The target is an HTH araC/xylS-type domain-containing protein from Bacillota.

Target sequence: MAQEVLFKYSEKVSQTKNKCYSKTIIFCKNYIYSHLYEDLNREAIAKAVNLNPSYLSVLFKKEVGISMSEYIQQTKINESINLLTFTNTSIHQICSLLNFTDQSYFTKIFRKFTGTTPKDYRERYHL

Starting minibinder sequence: HLTEEEKIERLVLAILEIHEELAEKEEAVEAAAGEMSQEEYDRRMDRLDDEAIEAMEREVRKYPDLPGTVTELIIAAHYAAYDLANQ

Structure prediction before any mutation:
Amino acid sequence: MAQEVLFKYSEKVSQTKNKCYSKTIIFCKNYIYSHLYEDLNREAIAKAVNLNPSYLSVLFKKEVGISMSEYIQQTKINESINLLTFTNTSIHQICSLLNFTDQSYFTKIFRKFTGTTPKDYRERYHL
Amino acid sequence: HLTEEEKIERLVLAILEIHEELAEKEEAVEAAAGEMSQEEYDRRMDRLDDEAIEAMEREVRKYPDLPGTVTELIIAAHYAAYDLANQ
């Protein structure tokens, strides 16, 4: 136990000091982006990166600076901006495609990250 | 006086215990997930993560002479605890 703990700790200290971010977190971000239109949940993401959910959530927040939940929200809002700008997809359809539980919640999160509603954003920036 | 090795062992084992407690609390939230909004679920999970991180920071600060920042030590101990738990 003690010697094994020391070996694992020393290895991780060396890896941390030599890298700004871990391969696991990069893979996690790419998995989220690639599966954004699917039913993302913490267990599926954790399984994909071969960690249990509690270790992943803490690791993600410490290395990235925001929670994995907030990162997913931010990524979904960025995608919704693309849909609002470049497509005629309805706000209701955007909400459903990105797996928001309801449109009221989608609008709340959208306003949190952009400062305006999805409707007003589309009216102003739709191409 | 504790050696550097003894301090590291205590830190990693404390981090492991914090994660075990976190997992139990997360299971309780998951068991109730069908009865709460997505917003409340996210809030509860984020709060549990914050509490665990604060506990980990307190543990690191017990050993101010270990080399590295608080964040670097948490990350290193976190990975070591995870590897130990999955043997």
């Amino acid at each position: 136990m003690a010697q094994e703990v020391l070996f694992k700790y020393s290895e991780k200290v060396s890896q941390t000091k030599n890298k700004c971010y871990s391969k696991t977190i990069i893979f996690c971000k790419n998995y989220i982006y690639s599966h954004l239109y699917e039913d993302l949940n913490r267990e599926a993401i954790a399984k994909a990166v071969n960690l249990n959910p509690s270790y992943l959530s803490v690791l993600f927040k410490k290395e990235v600076g925001i929670s994995m939940s907030e990162y997913i929200q931010q990524t979904k809002i960025n995608e919704s901006i693309n849909l609002l700008t470049f497509t005629n997809t309805s706000i209701h359809q955007i909400c459903s495609l990105l797996n928001f539980t309801d449109q009221s919640y989608f609008t709340k999160i959208f306003r949190k990250f952009t400062g305006t509603t999805p409707k007003d954003y589309r009216e102003r920036y739709h191409l | 006086h504790l050696t550097e090795e003894e301090k590291i062992e205590r830190l990693v084992l404390a981090i492991l215990e914090i994660h075990e407690e976190l997992a139990e609390k997360e299971e309780a939230v998951e068991a109730a997930a069908g009865e709460m909004s997505q917003e409340e679920y996210d809030r509860r999970m984020d709060r549990l993560d914050d509490e665990a991180i604060e506990a980990m920071e307190r543990e690191v600060r017990k050993y101010p002479d270990l080399p590295g920042t608080v964040t670097e030590l948490i990350i290193a101990a976190h990975y070591a605890a995870y590897d130990l738990a999955n043997q």

All structures and binding outcomes here are computer predictions, not measurements.

## Candidate 1: E5R, E39L

In the starting binder, Glu5 rested on target Leu6, while Glu39 lay against target Tyr105 and formed a salt bridge with Lys108. Together, the substitutions were predicted to destabilize the complex. Both new side chains kept the packing, but leucine could not pair with the lysine, the pose shifted, and binder Glu30 lost its bridge to target Arg42. The shift may have mattered more than any one contact.

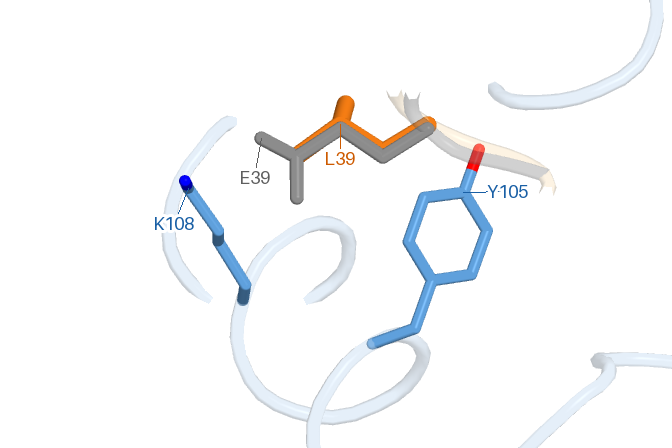
E39L beside target Tyr105 and Lys108, with the old side chain gray, the new one orange and target residues blue. These views use one predicted model apiece and draw its polar contacts as dashes; the description keeps to bonds found in a majority of the models.

## Candidate 2: E5K, L16I

Again from the start, this candidate replaced Glu5, on target Leu6, and Leu16, which grazed target Tyr55. Predicted binding improved, making it the current lead. Lys5 now met target Ala2, Ile16 stayed marginal, and binder Tyr79 settled against target Ser22. These small changes did not clearly explain the gain.

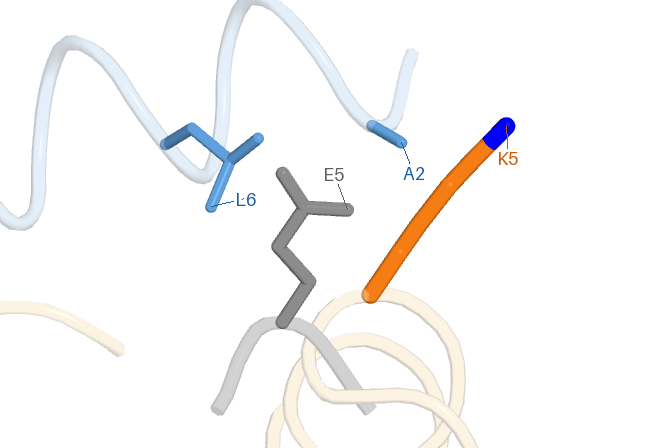
E5K with target Ala2 and Leu6.

## Candidate 3: E39K, D83P

Both binder acids had paired with target lysines, Glu39 with Lys108 and Asp83 with Lys8. The predicted effect on binding was unfavorable. The binder adopted a different pose, with Pro83 against target Tyr21 and Lys39 lacking a steady partner. Repulsion from target Lys108 and proline's disruption of the binder's third helix were both plausible causes.

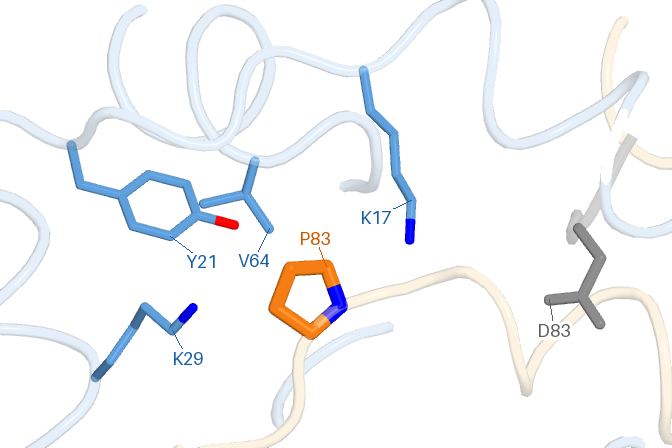
D83P near target Lys17, Tyr21, Lys29 and Val64, with the old binder laid onto the new pose.

## Candidate 4: Q38I, D49M, H78V, D83Q

Binder Gln38 had brushed target Thr101 and Tyr105, Asp49 hydrogen-bonded to target Ser57, His78 sat against target Tyr55, Val58 and Leu59, and Asp83 paired with target Lys8. According to the model, this set likely diminished binding greatly. No reliable pose emerged. Removing two acids with polar partners may have contributed, but the four effects could not be separated.

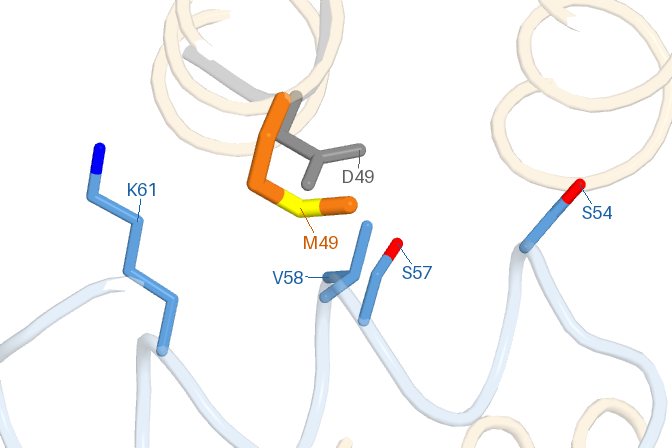
D49M near target Ser54, Ser57, Val58 and Lys61, with the variant laid onto the earlier pose.

## Candidate 5: A23T, T71E

Binder Ala23 had no steady partner, whereas Thr71 lay against target Lys62 and hydrogen-bonded to it. The pair proved inconsequential in the prediction and was not kept. Thr23 and binder His19 both gained hydrogen bonds to target Ser54, while Glu71 only skimmed the lysine, so gains and losses may have cancelled.

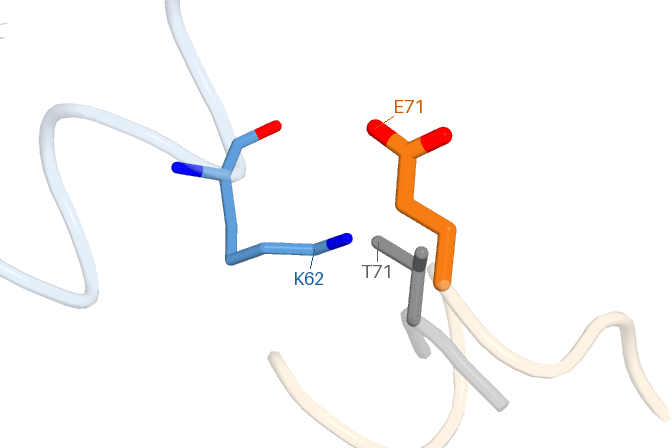
T71E beside target Lys62.

## Candidate 6: D46N, T71Q

In the current lead, Asp46 formed a salt bridge with target Lys61, and Thr71 engaged neighboring Lys62. As modeled, the substitutions appeared to impair binding. Asn46 kept a hydrogen bond to the first lysine, and Gln71 bonded to the second one's backbone. Losing a negative charge beside two target lysines was a possible cause.

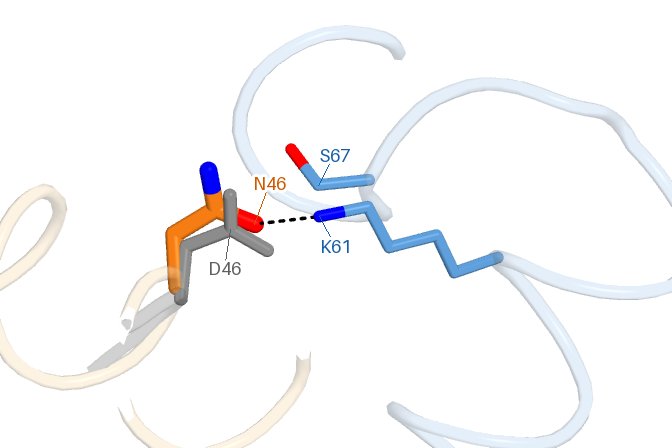
D46N with target Lys61 and Ser67.

## Candidate 7: E39D, Y41H, E57Q, E72A

Binder Glu39 and Glu57 had bridged to target Lys108 and Lys62, respectively, Tyr41 grazed target Arg42, and Glu72 rested on target Thr16. The computed outcome was a strongly destabilized complex, and the binder could not be placed with confidence. Neutralizing two acids and shortening a third probably made a poorer match for this lysine-rich surface.

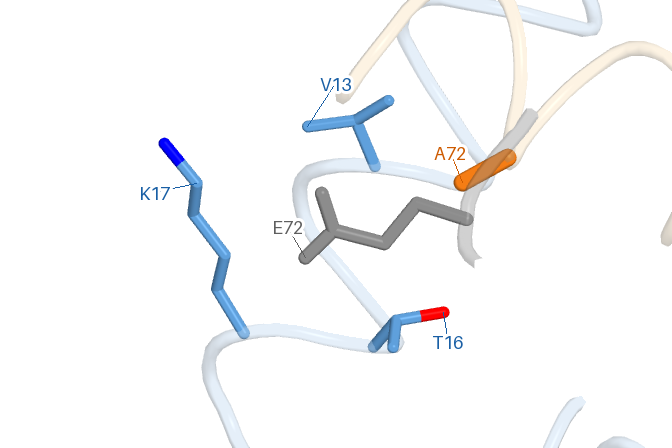
E72A near target Val13, Thr16 and Lys17, with the variant laid onto the earlier pose.

## Candidate 8: E9Y, E39A

Binder Glu9 had touched target Ala2, and Glu39 held target Tyr105 and Lys108. Predicted binding held steady, and the current lead stayed. Tyr9 reached both Ala2 and Val5 of the target, while Ala39 retained only the tyrosine contact. Either the Lys108 salt bridge was dispensable or the added packing compensated for it.

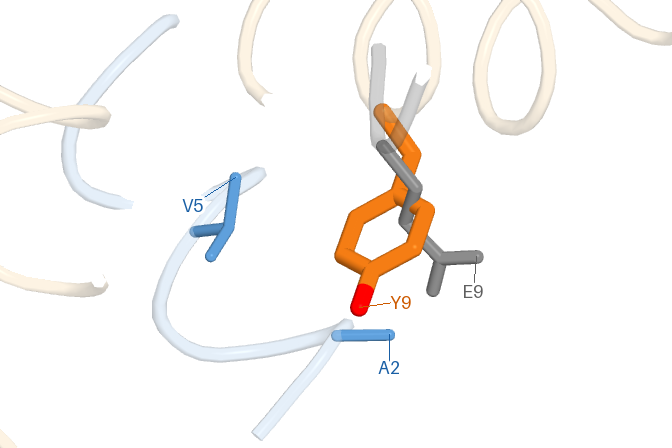
E9Y with target Ala2 and Val5.

## Candidate 9: K5D, Y41M, A80L, Y82L

Binder Lys5, Tyr41 and Ala80 had small footholds on target Ala2, Arg42 and Val5, respectively. Tyr82 nestled among target Asn50, Leu51 and Tyr55, hydrogen-bonding to the asparagine's backbone. The modeled verdict was strongly unfavorable. Asp5 moved to target Leu6, Leu80 hardly reached the valine, and neither Met41 nor Leu82 held a partner. The missing ring at 82 seemed the likeliest culprit, since it had made the broadest contact.

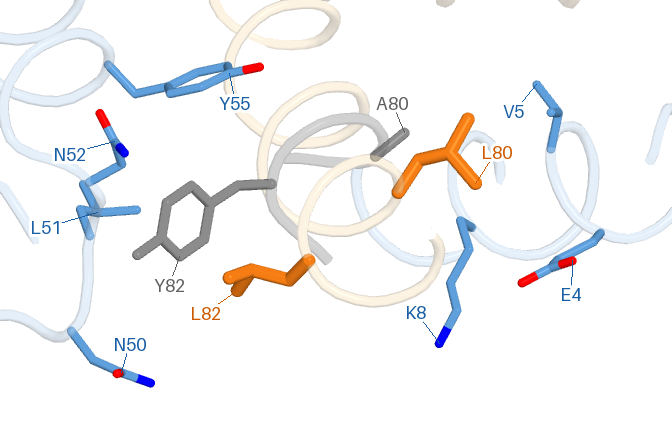
Y82L and A80L near target Val5, Asn50, Leu51 and Tyr55.

## Candidate 10: D50L, E72L

Binder Asp50 had paired with target Lys61, and Glu72 leaned on target Thr16. The model suggested a sharp drop in binding and offered no trustworthy pose. Leucine cannot form a salt bridge, and placing two hydrophobic side chains on a polar, basic surface probably served it poorly.

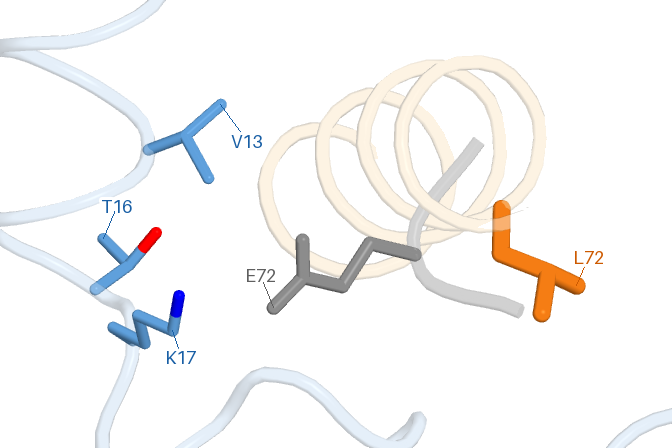
E72L near target Val13, Thr16 and Lys17.

## Candidate 11: L22A, E26T, Y82W, L84F

Binder Leu22 and Glu26 had both contacted target Ser54, with Glu26 also bridging to Arg42. Tyr82 occupied the target patch around Tyr55, and Leu84 touched target Met1. The combination was predicted to be highly detrimental. Ala22 scarcely reached the serine, Thr26 disengaged, and Trp82 kept target Leu51 and Tyr55 but lost Asn50; Phe84 stayed on the methionine. Binder Asp49 picked up target Arg42, apparently without making up for the losses.

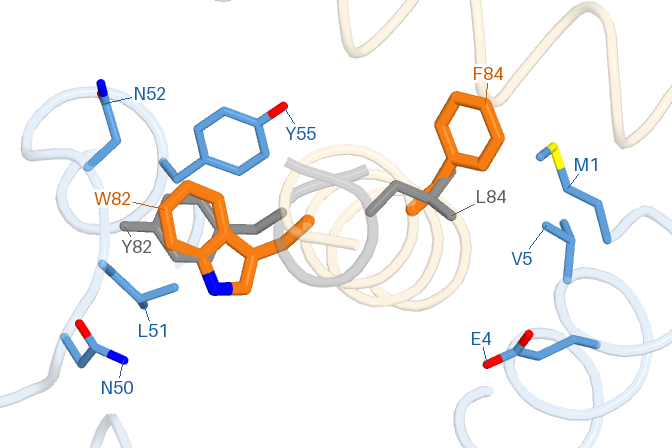
Y82W and L84F near target Met1, Asn50, Leu51 and Tyr55.

## Candidate 12: Q38W, M56I, H78F, Y79M

Binder Gln38 had skimmed target Thr101 and Tyr105, Met56 lay on target Val58, and His78 on target Tyr55, Val58 and Leu59. Tyr79 contacted target Lys12 and Leu59 and hydrogen-bonded to Ser22 and Glu63. In the model, binding appeared severely impaired, with no dependable pose. Methionine lacks both the ring and the hydroxyl of Tyr79, a plausible liability among several.

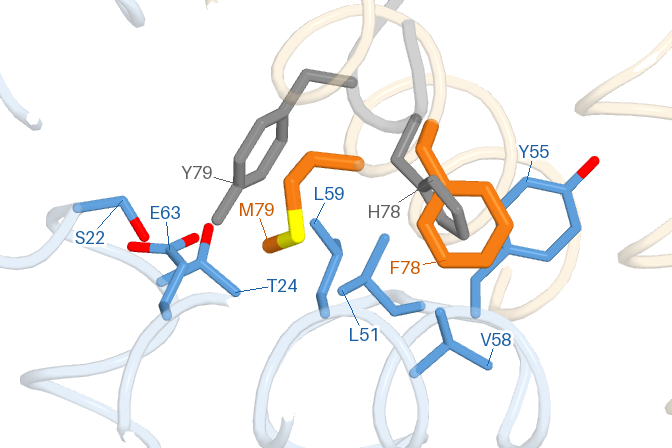
Y79M and H78F near target Tyr55, Val58, Leu59 and Glu63, with the variant laid onto the earlier pose.

## Candidate 13: E39Y, D42N, D46A, Y79E

Binder Glu39 and Asp46 had paired with target Lys108 and Lys61, Asp42 rested on target Ser69, and Tyr79 bonded to target Ser22 and Glu63. The complex was predicted to be greatly destabilized, and its arrangement remained uncertain. The substitutions stripped three acids from the binder's second helix and would have put another near target Glu63, so poor charge matching was a reasonable guess.

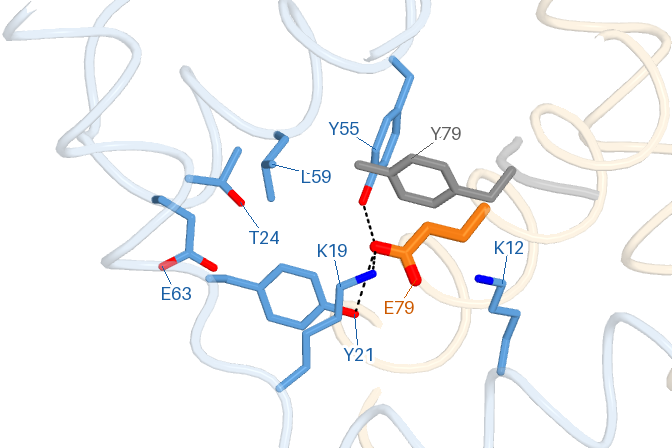
Y79E near target Lys12, Tyr55, Leu59 and Glu63.

## Candidate 14: E26D, Q38S, I75E, A76L

Binder Glu26 had engaged target Arg42 and Ser54, and Gln38 brushed target Thr101 and Tyr105. Ile75 lay against target Lys12, Lys62 and Glu63, and Ala76 against target Tyr9 and Lys12. Expected binding deteriorated markedly. Asp26 kept its salt bridge, Ser38 remained peripheral, and Leu76 met target Tyr9 and Val13. Glu75, however, sat close to target Glu63, and that repulsion may explain why neighboring binder residues 72 and 74 let go.

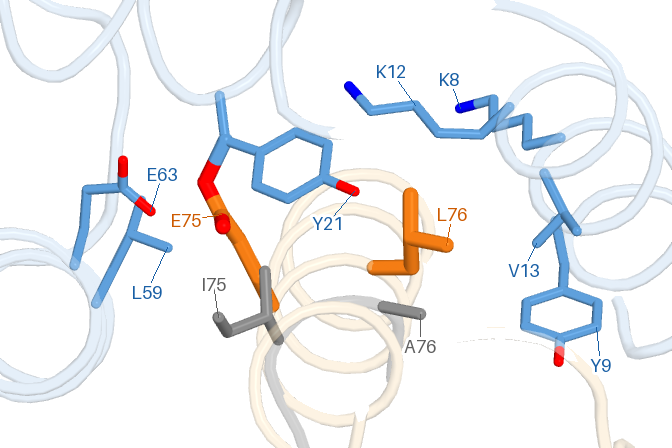
I75E and A76L near target Tyr9, Val13, Tyr21, Leu59 and Glu63.

## Candidate 15: H19I, T71E, H78T, Y82F

Binder His19 and His78 had shared target Tyr55 and Val58, with His78 also reaching Leu59. Thr71 bonded to target Lys62, and Tyr82 to the backbone of target Asn50. The predicted verdict was favorable, and this became the current lead. Ile19 covered target Ser54, Tyr55 and Val58, Thr78 kept Tyr55 and Leu59, Phe82 preserved the ring's packing, and Glu71 lay along Lys62. Replacing the histidines may have suited this largely hydrophobic patch, although no substitution was isolated.

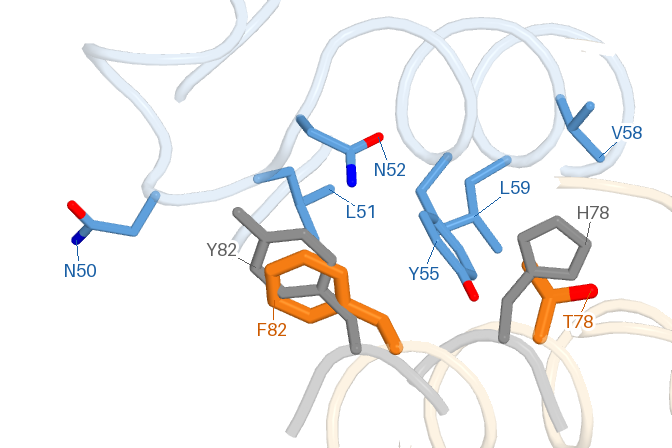
Y82F and H78T among target Asn50, Leu51, Tyr55, Val58 and Leu59.

## Candidate 16: Y41L, F82Y

Binder Tyr41 had only grazed target Arg42, while Phe82 sat against target Asn50, Leu51 and Tyr55. The model indicated little effect on binding, so neither substitution was carried forward. Leu41 had no steady partner, and Tyr82 restored the backbone hydrogen bond to target Asn50. The ring at 82 thus seemed to matter more than its hydroxyl.

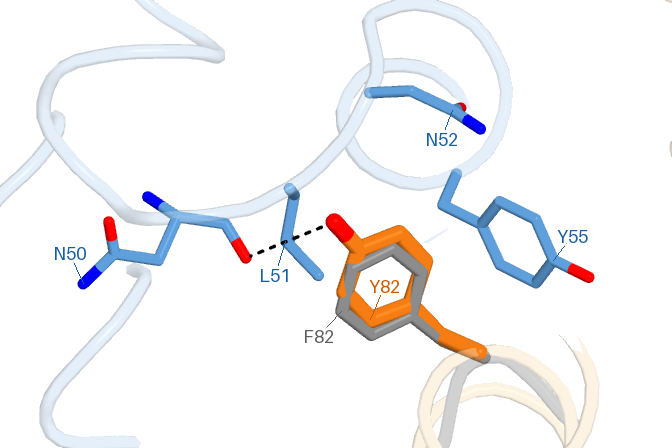
F82Y with target Asn50, Leu51, Asn52 and Tyr55.

## Candidate 17: A23E, D42V

Binder Ala23 had just reached target Ser54, and Asp42 hydrogen-bonded to target Ser69, Gln73 and Tyr105. The pair was computed to be beneficial and became the current lead. Both new side chains made only glancing contacts, and binder Asp46 lost its bridge to target Lys61. However, binder Glu30 paired with target Arg42, and Gln38 bonded to the backbone of target Asn99 and Thr101, suggesting an indirect gain.

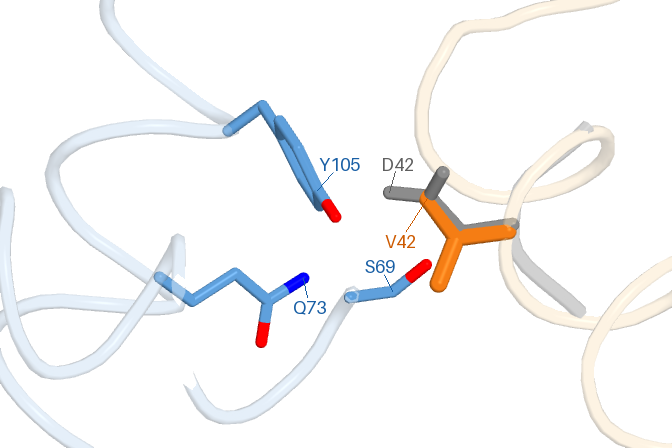
D42V near target Ser69, Gln73 and Tyr105.

## Candidate 18: E71Y, I75Y

Binder Glu71 and Ile75 had both lain against target Lys62, with Ile75 also touching Glu63. The modeled tyrosines appeared to impair binding severely. Tyr71 stayed on the lysine, but Tyr75 only brushed target Thr16, Leu59 and Glu63, and the bridge from binder Glu30 to target Arg42 disappeared. A ring may have fitted poorly where the compact isoleucine had sat.

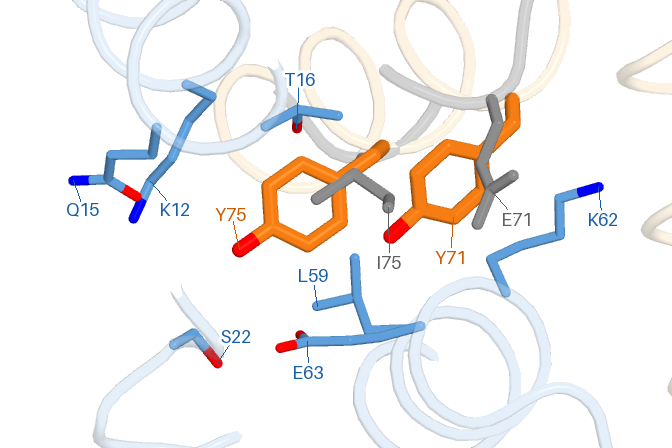
I75Y and E71Y near target Thr16, Leu59, Lys62 and Glu63.

## Candidate 19: M56H, Y79D

Binder Met56 had covered target Val58, while Tyr79 rested on target Leu59 and hydrogen-bonded to Glu63. The prediction was a much less stable complex. His56 kept the valine, but the pose shifted, Asp79 moved to target Lys12 and Tyr55, and binder Ile19 lost target Ser54 and Tyr55. A short acid probably could not replace the tyrosine's packing and hydrogen bond.

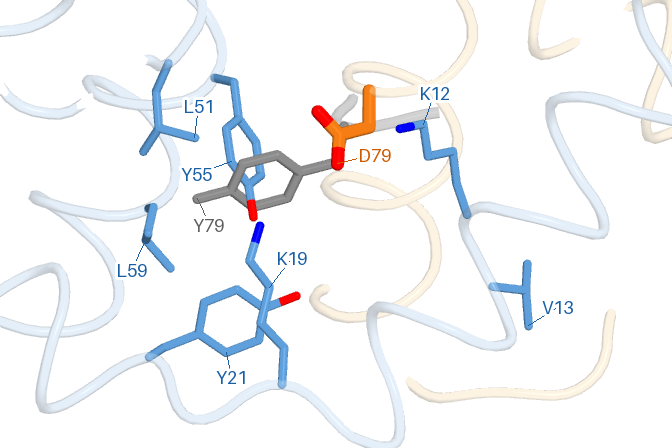
Y79D near target Lys12, Tyr55 and Leu59.

## What the target wants

The best design was candidate 17, carrying E5K, L16I, H19I, A23E, D42V, T71E, H78T and Y82F. It had a confidently modeled interface and far better predicted binding than the start.

Final sequence: HLTEKEKIERLVLAIIEIIEELEEKEEAVEAAAGEMSQEEYVRRMDRLDDEAIEAMEREVRKYPDLPGTVEELIIAATYAAFDLANQ

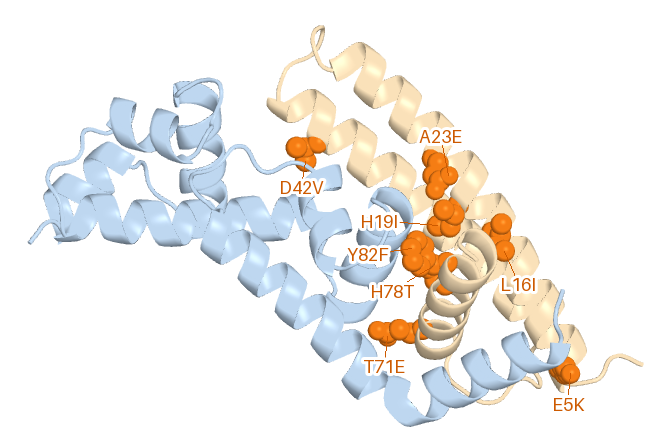
The final complex, with the target pale blue, the binder pale orange and side chains that differ from the start as orange spheres.

The predictions favor covering target Leu51, Tyr55, Val58 and Leu59 with mostly nonpolar side chains: binder Ile19, Ile53, Met56, a small Thr78, and phenylalanine or tyrosine at 82. They also favor keeping Ile75 against target Lys62 and Glu63, and Tyr79 between target Leu59 and Glu63. Every candidate that replaced either fared far worse, though always with other substitutions present.

Around this patch, the predictions favor binder acids facing target bases: Glu26 and Glu30 at Arg42, Asp50 at Lys61, Glu57 at Lys62, and Glu72 near Lys17. The bridge from Glu39 to target Lys108 appeared less essential. Binder Asp46, Asp49 and Gln38 supplied hydrogen bonds to target Ser67, Ser57 and the Asn99–Thr101 loop, respectively.

The modeled results argue against removing several acids at once, placing an acid near target Glu63, putting a bulky ring at binder 75, using leucine or tryptophan at 82, or introducing proline into the third helix.